Target, NACHT, LRR and PYD domains-containing protein 12-like (possibly a single domain): MLQMSEEPLDELNAMKYNTSYEGRRRLIPAVINCRKALFSGCNLSDQHCEIVSSALQSSNCVLRELDLSNNDLQDSGVKFISDGLKNPNCQLQILRY

Starting nanobody: QVQLQESGGGLVQAGGSLRLSCAASGSTFKFYEVGWYRQAPGKQRELVAHSEDPGEPDYADSVKGRFTISRDNAKNTVYLQMNSLKPEDTAVYYCNAALRNGEGTLIIYWGQGTQVTVSS

Predicted complex (target, then binder):
Amino acid sequence: MLQMSEEPLDELNAMKYNTSYEGRRRLIPAVINCRKALFSGCNLSDQHCEIVSSALQSSNCVLRELDLSNNDLQDSGVKFISDGLKNPNCQLQILRY
Amino acid sequence: QVQLQESGGGLVQAGGSLRLSCAASGSTFKFYEVGWYRQAPGKQRELVAHSEDPGEPDYADSVKGRFTISRDNAKNTVYLQMNSLKPEDTAVYYCNAALRNGEGTLIIYWGQGTQVTVSS
Repeated sequence: MLQMSEEPLDELNAMKYNTSYEGRRRLIPAVINCRKALFSGCNLSDQHCEIVSSALQSSNCVLRELDLSNNDLQDSGVKFISDGLKNPNCQLQILRY
Repeated sequence: QVQLQESGGGLVQAGGSLRLSCAASGSTFKFYEVGWYRQAPGKQRELVAHSEDPGEPDYADSVKGRFTISRDNAKNTVYLQMNSLKPEDTAVYYCNAALRNGEGTLIIYWGQGTQVTVSS
């Protein structure tokens, strides 16, 4: 269970929190408040990619590493992520998809 | 560790041209996505040109028709050809690139920047 704190999380690994895809996907908005976010194999949709993209464009986002591998993001999902990466506020350093 | 190094900046008269280069040092990585950004004093960093493969390059409206991004994969180098330069183009120019490692992971690097100054 995530404990709210004044400090960003070092790592958010969706596999540690829930056995269901839905429970894991509900963690997507938290990527803005962590340095490393692991969402491999979470059956993510392009709507989740849109949330991630919005976070990447925020100057408040501390995310440095993101794993979206093993999700069928489709062209629209990939486009959302690409738009986020282009934003000058994006601080991401490592990306898997 | 891979580093991106920009070069080719300098002082140029309005209407002139410069070609910026961005080279990845000592790397066998391939450029996947590359972009040129600029930041003028007192302003936010902005996207100037972006290239991904596959796809057509994307440019800021203020530079369309004057600037061209290109790649030379054999040299691990990306270029920005800047023609018809205007004083408004004065800024530090940064390259940003996503490079694919041997495991297929994209690692994203920023260069240290090169100054372009366009005098009127």

The site spans a target helix carrying S82 and K86, a loop around P88, and the stretch from L92 to Y97, which includes a short strand. The nanobody's CDR3 pairs with that stretch through backbone hydrogen bonds, while CDR2 and the framework meet the helix and loop. Numbering is sequential along each chain and follows no antibody scheme.

Every structure, gain, loss and neutral result here is computed, not measured. Each variant is compared with the parent, the best design up to that point.

## Positions 33 and 108

Q: Binder E33 grazes target S82 and L85, while binder I108 rests against target L92 and Q93 and pairs with the Q93 backbone. Should I worry that E33F/I108Y might harm binding?

A: Yes, binding is predicted to worsen, so the parent stays. The variant has no reliable docking position. The aromatic rings may be too bulky, but neither is tested alone.

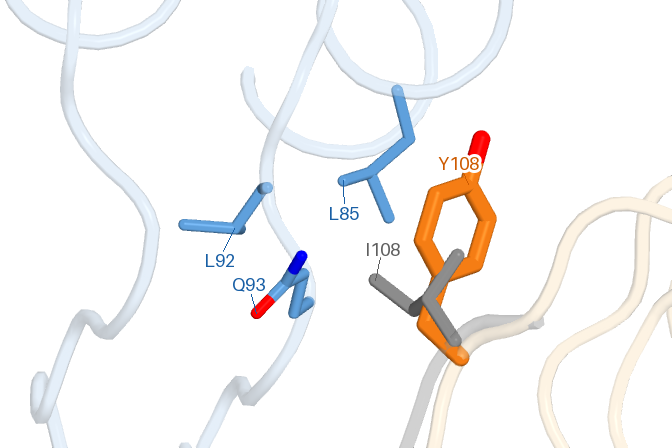
I108Y laid onto the parent's pose near target L85, L92 and Q93, with the old side chain gray, the new one orange and target residues blue. The close-ups each come from a single predicted structure, whose polar contacts are dashed; the text goes by what most predictions agree on, which may be fewer bonds.

## Glutamine at 106

Q: Binder L106 pairs with the backbone of target L95 and lies against L95 and Y97. Does L106Q improve recognition of the target?

A: No, predicted recognition worsens, and the substitution is dropped. No dependable complex emerges. A polar amide is probably a poor replacement for leucine between these hydrophobic neighbors.

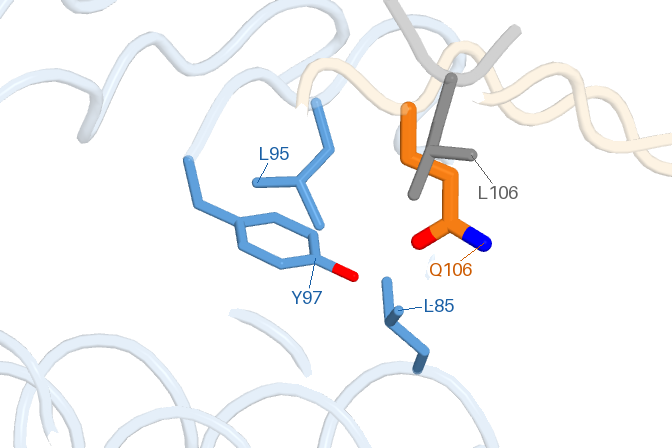
L106Q with target L85, L95 and Y97.

## Tryptophan at 106

Q: Good or bad for binding: L106W, replacing the same leucine beside target L95 and Y97?

A: Bad, by prediction, and it is not kept. The placement is again uncertain. Tryptophan is hydrophobic but much larger than leucine, which suggests that shape matters here too.

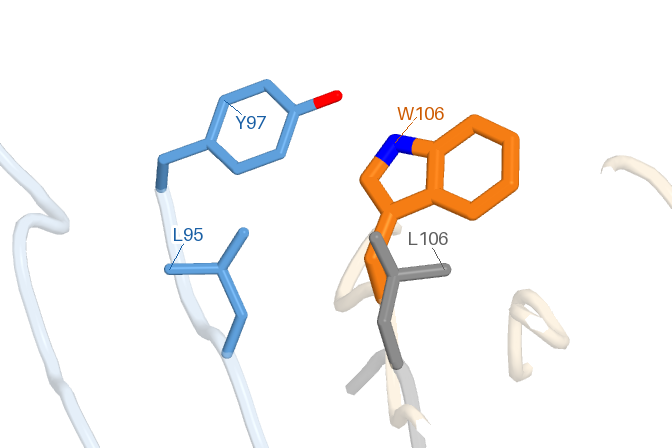
L106W with target L95 and Y97.

## Positions 54 and 107

Q: Binder P54 has no lasting target contact, and binder I107 only brushes target Q93. Does P54D/I107L improve or worsen binding?

A: It greatly improves predicted binding and becomes the parent. L107 settles against target I94, and binder G104 gains a backbone hydrogen bond with target Y97, while D54 makes no steady contact. Leucine, which branches farther from the backbone than isoleucine, may help CDR3 lie along the strand, but the credit cannot be divided between the substitutions.

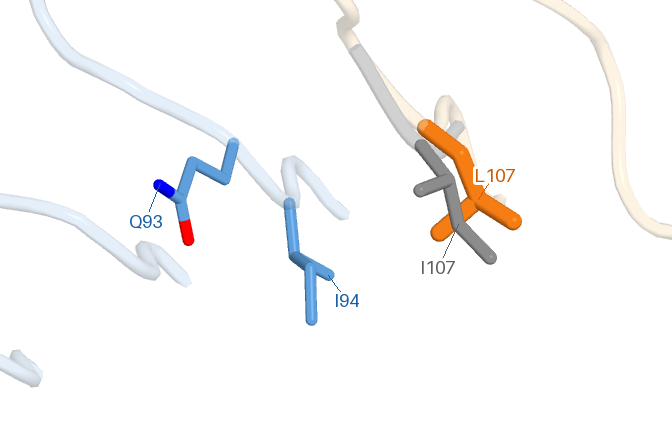
I107L with target Q93 and I94.

## Positions 104, 105 and 106

Q: Binder G104 pairs with the backbone of target Y97, T105 leans on target R96, and L106 holds target L95 and Y97. Is G104Q/T105W/L106F cause for concern?

A: Yes, predicted binding is far worse, and the parent stands. The variant cannot be placed with confidence. Enlarging consecutive residues may crowd the strand pairing, though no single culprit is identified.

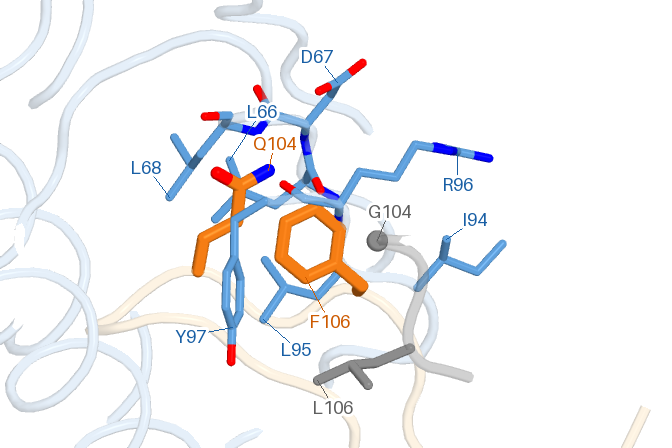
L106F and G104Q laid onto the parent's pose near target L66 to L68 and I94 to Y97.

## Arginine at 104

Q: Binder G104 meets target Y97 through backbone alone. Does G104R confer better recognition?

A: Yes, predicted recognition improves, and this is the new parent. R104 keeps the backbone pairing, lies against Y97 and adds a hydrogen bond to its backbone. Binder Y32 loses its hydrogen bond to Y97, but binder E33 now presses on target S82, and binder I108 on target I94. Arginine's long stem and hydrogen-bonding tip probably help secure this end of the strand.

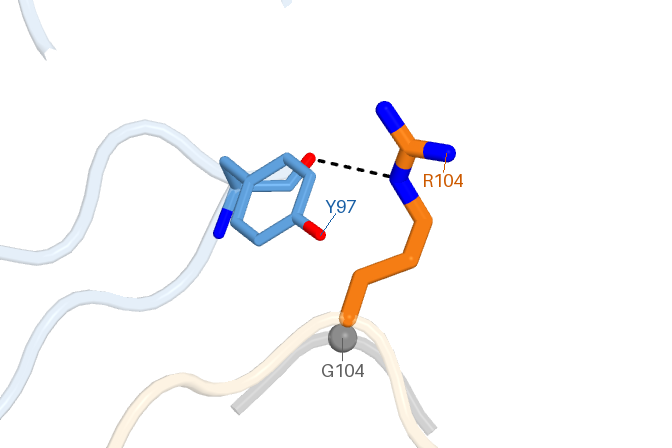
G104R with target Y97.

## Positions 32 and 107

Q: Binder Y32 now skims target V78 and Y97, and binder L107 sits against target I94. Good or bad for binding: Y32F/L107V?

A: Neither, in the prediction, so the parent is retained. F32 lightly touches target V78, S82 and Y97. V107 gives up I94 and just reaches target Q93, while binder E33 gains contact with target L85. Unless these effects offset each other, neither the Y32 hydroxyl nor L107's contact with I94 seems essential.

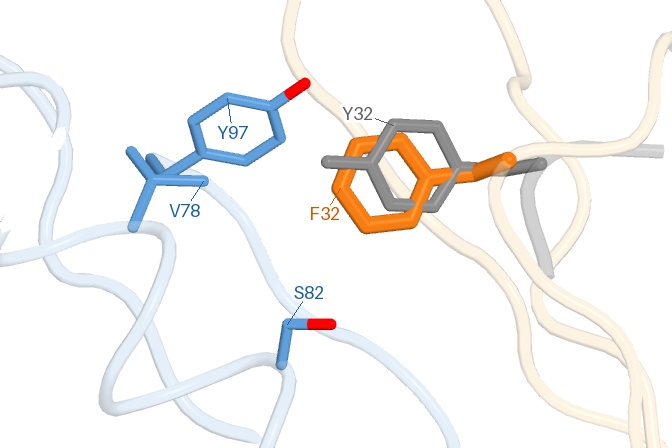
Y32F with target V78, S82 and Y97.

## Methionine at 104

Q: Binder R104 both lies against target Y97 and hydrogen-bonds to it. Can you tell me whether R104M improves or worsens binding?

A: It worsens predicted binding, so arginine stays. M104 keeps the backbone pairing and side-chain contact but lacks the extra hydrogen bond. Packing also disappears between binder E33 and target S82, and between binder I108 and target I94. Length alone appears insufficient without arginine's charged tip.

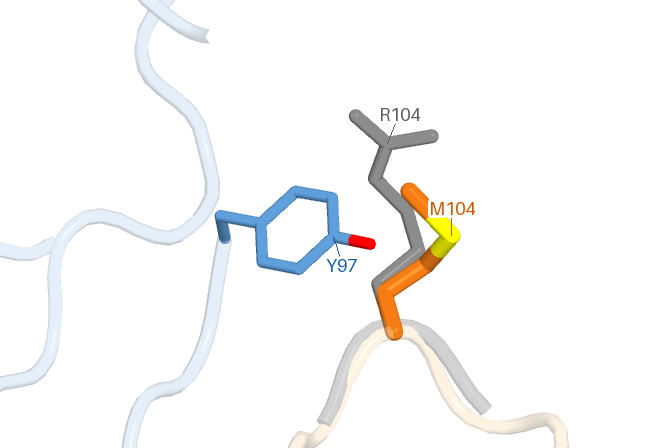
R104M with target Y97.

## Positions 100, 106 and 108

Q: Binder R100 hydrogen-bonds to target Y97, while binder L106 and I108 together cover target L92 to L95 and Y97. Might R100Y/L106R/I108Q damage binding?

A: Yes, binding is expected to fall sharply, and the variant is discarded. It has no trustworthy pose. Charged and polar groups probably suit this hydrophobic surface poorly, although removing R100 may also contribute.

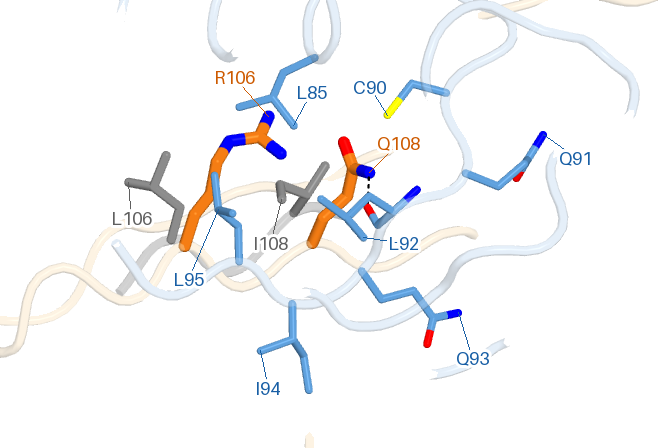
L106R and I108Q with target L85 and C90 to L95.

## Positions 106 and 108

Q: Binder L106 and I108 pair with the backbones of target L95 and Q93 and tuck in their side chains nearby. Does L106Y/I108H improve recognition?

A: No, predicted recognition is much poorer, and the parent is unchanged. How the chains would meet is unresolved. Flat rings with polar groups may not fit where branched aliphatic side chains do.

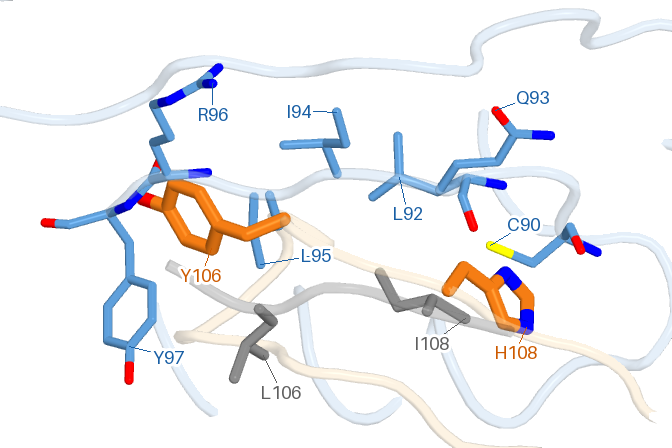
L106Y and I108H laid onto the parent's pose near target C90 and L92 to Y97.

## Positions 96 and 105

Q: Binder N96 makes glancing contact with target L85, and binder T105 rests on target R96. Good or bad for binding: N96R/T105I?

A: Very bad, as modelled, and it is set aside. With no convincing complex, contacts cannot explain the loss. A long, charged arginine may be hard to accommodate near target L85, but T105I could also be responsible.

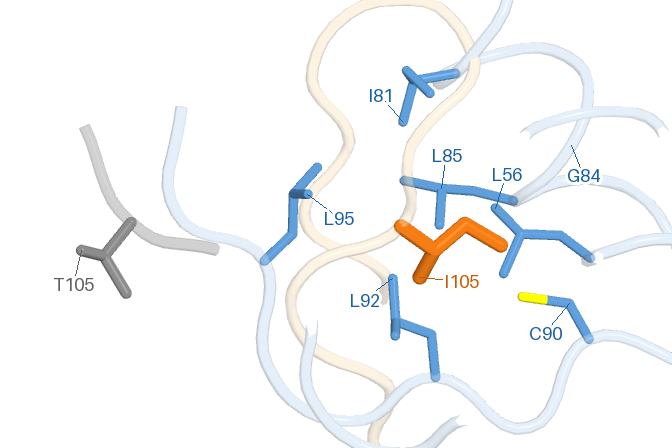
T105I laid onto the parent's pose, with target residues including I81, L85, L92 and L95.

## Positions 104 and 106

Q: Binder R104 bonds to target Y97, and binder L106 engages target L95 and Y97. Does R104A/L106I help or hurt binding?

A: It hurts predicted binding severely and is not adopted. The pose shifts, leaving A104 without a stable contact and I106 against target Y17. Binder E33 and I108 lose their packing with target S82 and I94. Removing the arginine and reshaping the leucine together probably loosens the hold on the strand.

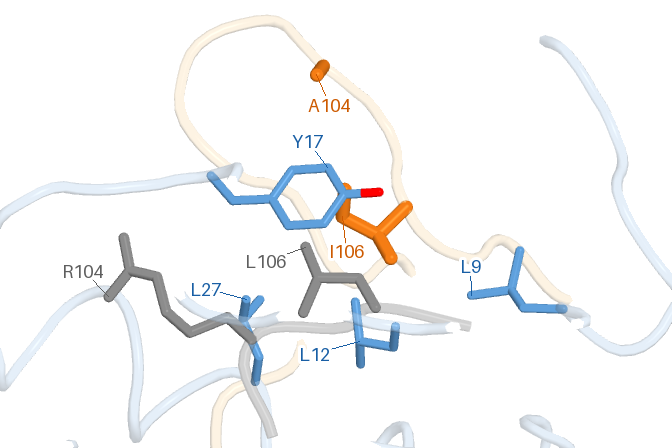
L106I and R104A, with the old binder laid onto the new pose, near target L9, L12, Y17 and L27.

## Positions 58, 107 and 108

Q: Binder D58 forms a salt bridge with target K86, L107 contacts target I94, and I108 lies along target L92 to I94. Should D58V/L107M/I108S worry me?

A: Yes, predicted binding drops steeply, so the parent remains. The nanobody docks differently: M107 meets target A30, I32 and N33, S108 pairs with target S5 and touches E6, and V58 has no steady partner. Small, polar serine may be unable to replace isoleucine at the original site, though its effect is not isolated.

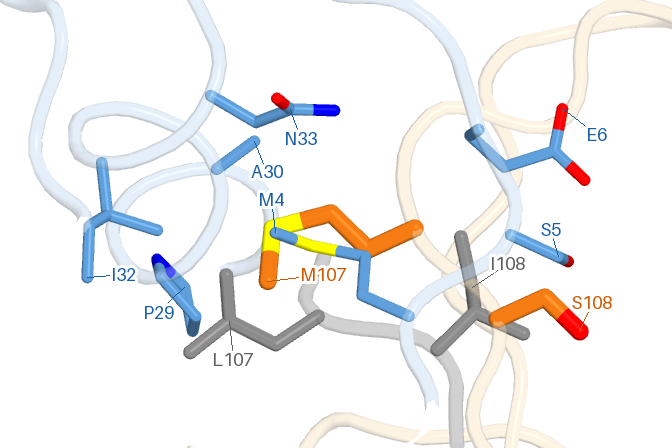
I108S and L107M, with the old binder laid onto the new pose, near target residues including S5, E6, A30, I32 and N33.

## Positions 52 and 58

Q: Binder E52 hydrogen-bonds to target S82, and binder D58 pairs with the charge of target K86. Does E52Y/D58E sharpen recognition?

A: No, predicted recognition is about the same, and the variant is not carried forward. Y52 trades the hydrogen bond for packing against S82, while E58 preserves the salt bridge. This edge of the interface seems to accept more than one arrangement.

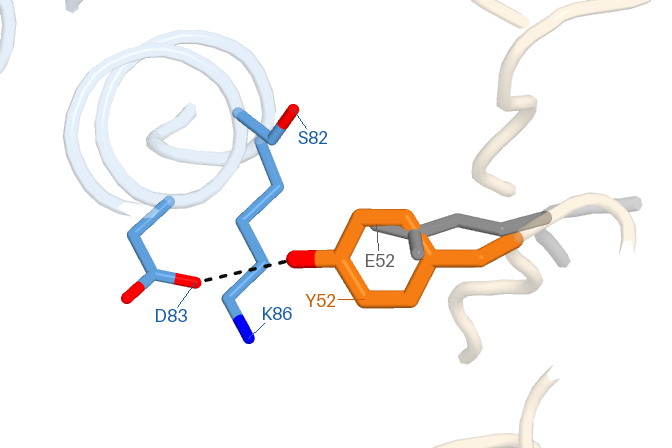
E52Y with target S82, D83 and K86.

## Threonine at 58

Q: Good or bad for binding: D58T, at the binder aspartate that bridges to target K86?

A: Neither, computationally, and the parent keeps D58. T58 has no lasting contact, but binder E52 takes over the salt bridge to K86. The flexible lysine can apparently use either acid, which may explain the tolerance.

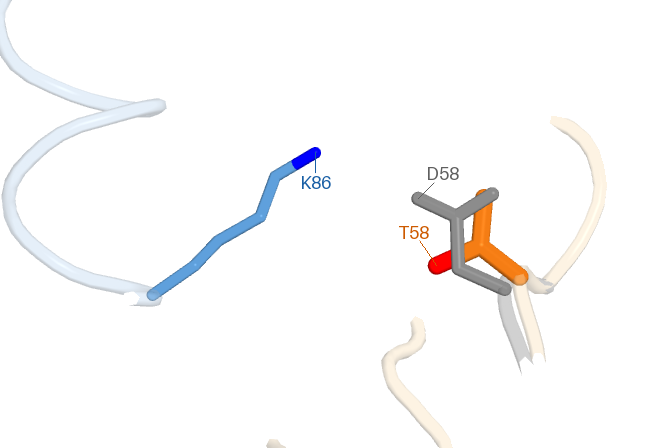
D58T with target K86.

## Alanine at 101

Q: Binder N101, in CDR3, makes no consistent target contact. Does N101A improve or worsen binding?

A: Neither; the prediction looks neutral, and the parent stays. A101 also stays clear of the target, so this side chain probably matters little to the interface.

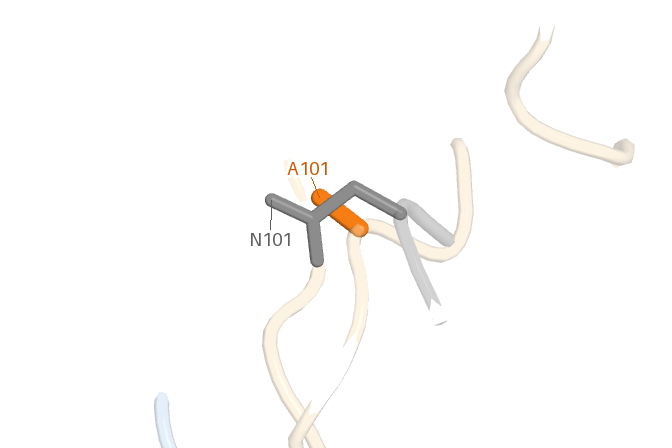
N101A, with no target residue close enough to be drawn.

## Positions 33, 57 and 102

Q: Binder E33 touches and hydrogen-bonds to target S82, while binder P57 and G102 have no steady contacts. Should I worry about E33S/P57L/G102S?

A: No, binding is predicted to improve, and the variant becomes the parent. S33 only skims target S82 and L85, and L57 and S102 have no regular partners. However, binder Y32 now rests against S82, and binder E56 forms a salt bridge with target K79. A smaller residue at 33 or the loss of proline's rigidity may let the loops settle against the helix, but no substitution can be credited alone.

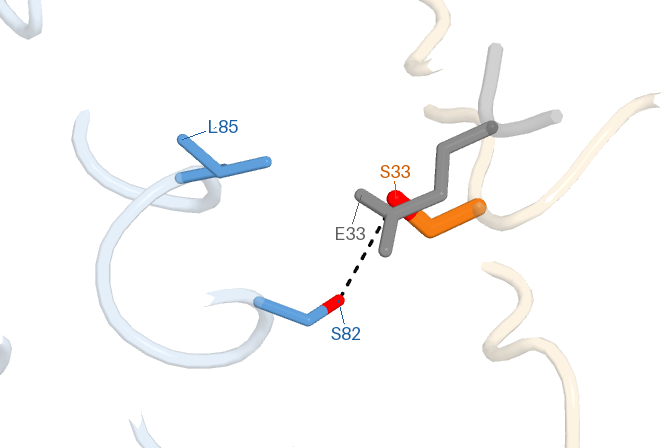
E33S with target S82 and L85.

## What the target wants

The best design overall carries E33S/P54D/P57L/G102S/G104R/I107L: QVQLQESGGGLVQAGGSLRLSCAASGSTFKFYSVGWYRQAPGKQRELVAHSEDDGELDYADSVKGRFTISRDNAKNTVYLQMNSLKPEDTAVYYCNAALRNSERTLLIYWGQGTQVTVSS

Its predicted binding is far better than that of the starting nanobody, and its interface is modelled with confidence.

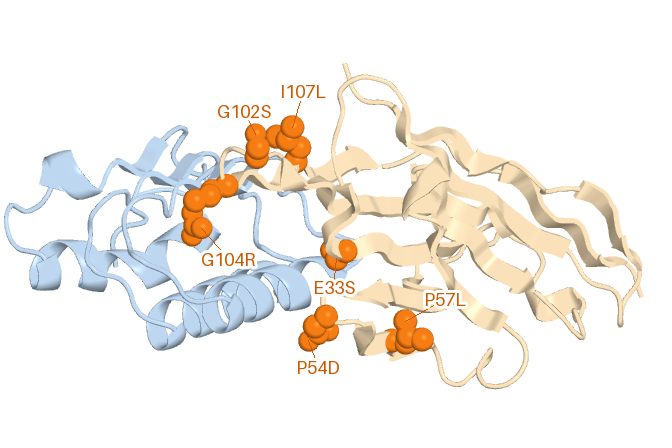
The final complex, with the target pale blue, the binder pale orange and side chains that differ from the start as orange spheres.

The predictions favor a CDR3 whose backbone at 104, 106 and 108 pairs with target Y97, L95 and Q93. Arginine at binder 104 does better than glycine or methionine, probably because it combines packing with an extra hydrogen bond. Binder 106 favors leucine: glutamine and tryptophan each do worse, as does every combination that replaces it. Isoleucine at binder 108 covers target L85 and L92 to I94, and polar or aromatic replacements fare poorly, though always alongside other substitutions. Leucine at binder 107 reaches target I94, but valine appears tolerable.

Along the helix, the predictions favor acids facing the target's lysines: binder E56 for K79, and an acid at 58 or 52 for K86. Binder E52 also lies near the like charge of target D83. Binder Y32 contacts target S82, and a small serine fits at 33. The binder's framework completes the interface, with Y37 and L47 joining CDR2's H50 around target K86, and Y37, R45 and W110 against target P88. These supporting residues are never varied.

Above all, the predictions argue against bulky rings or polar side chains at binder 106 and 108, and against giving up the arginine at 104.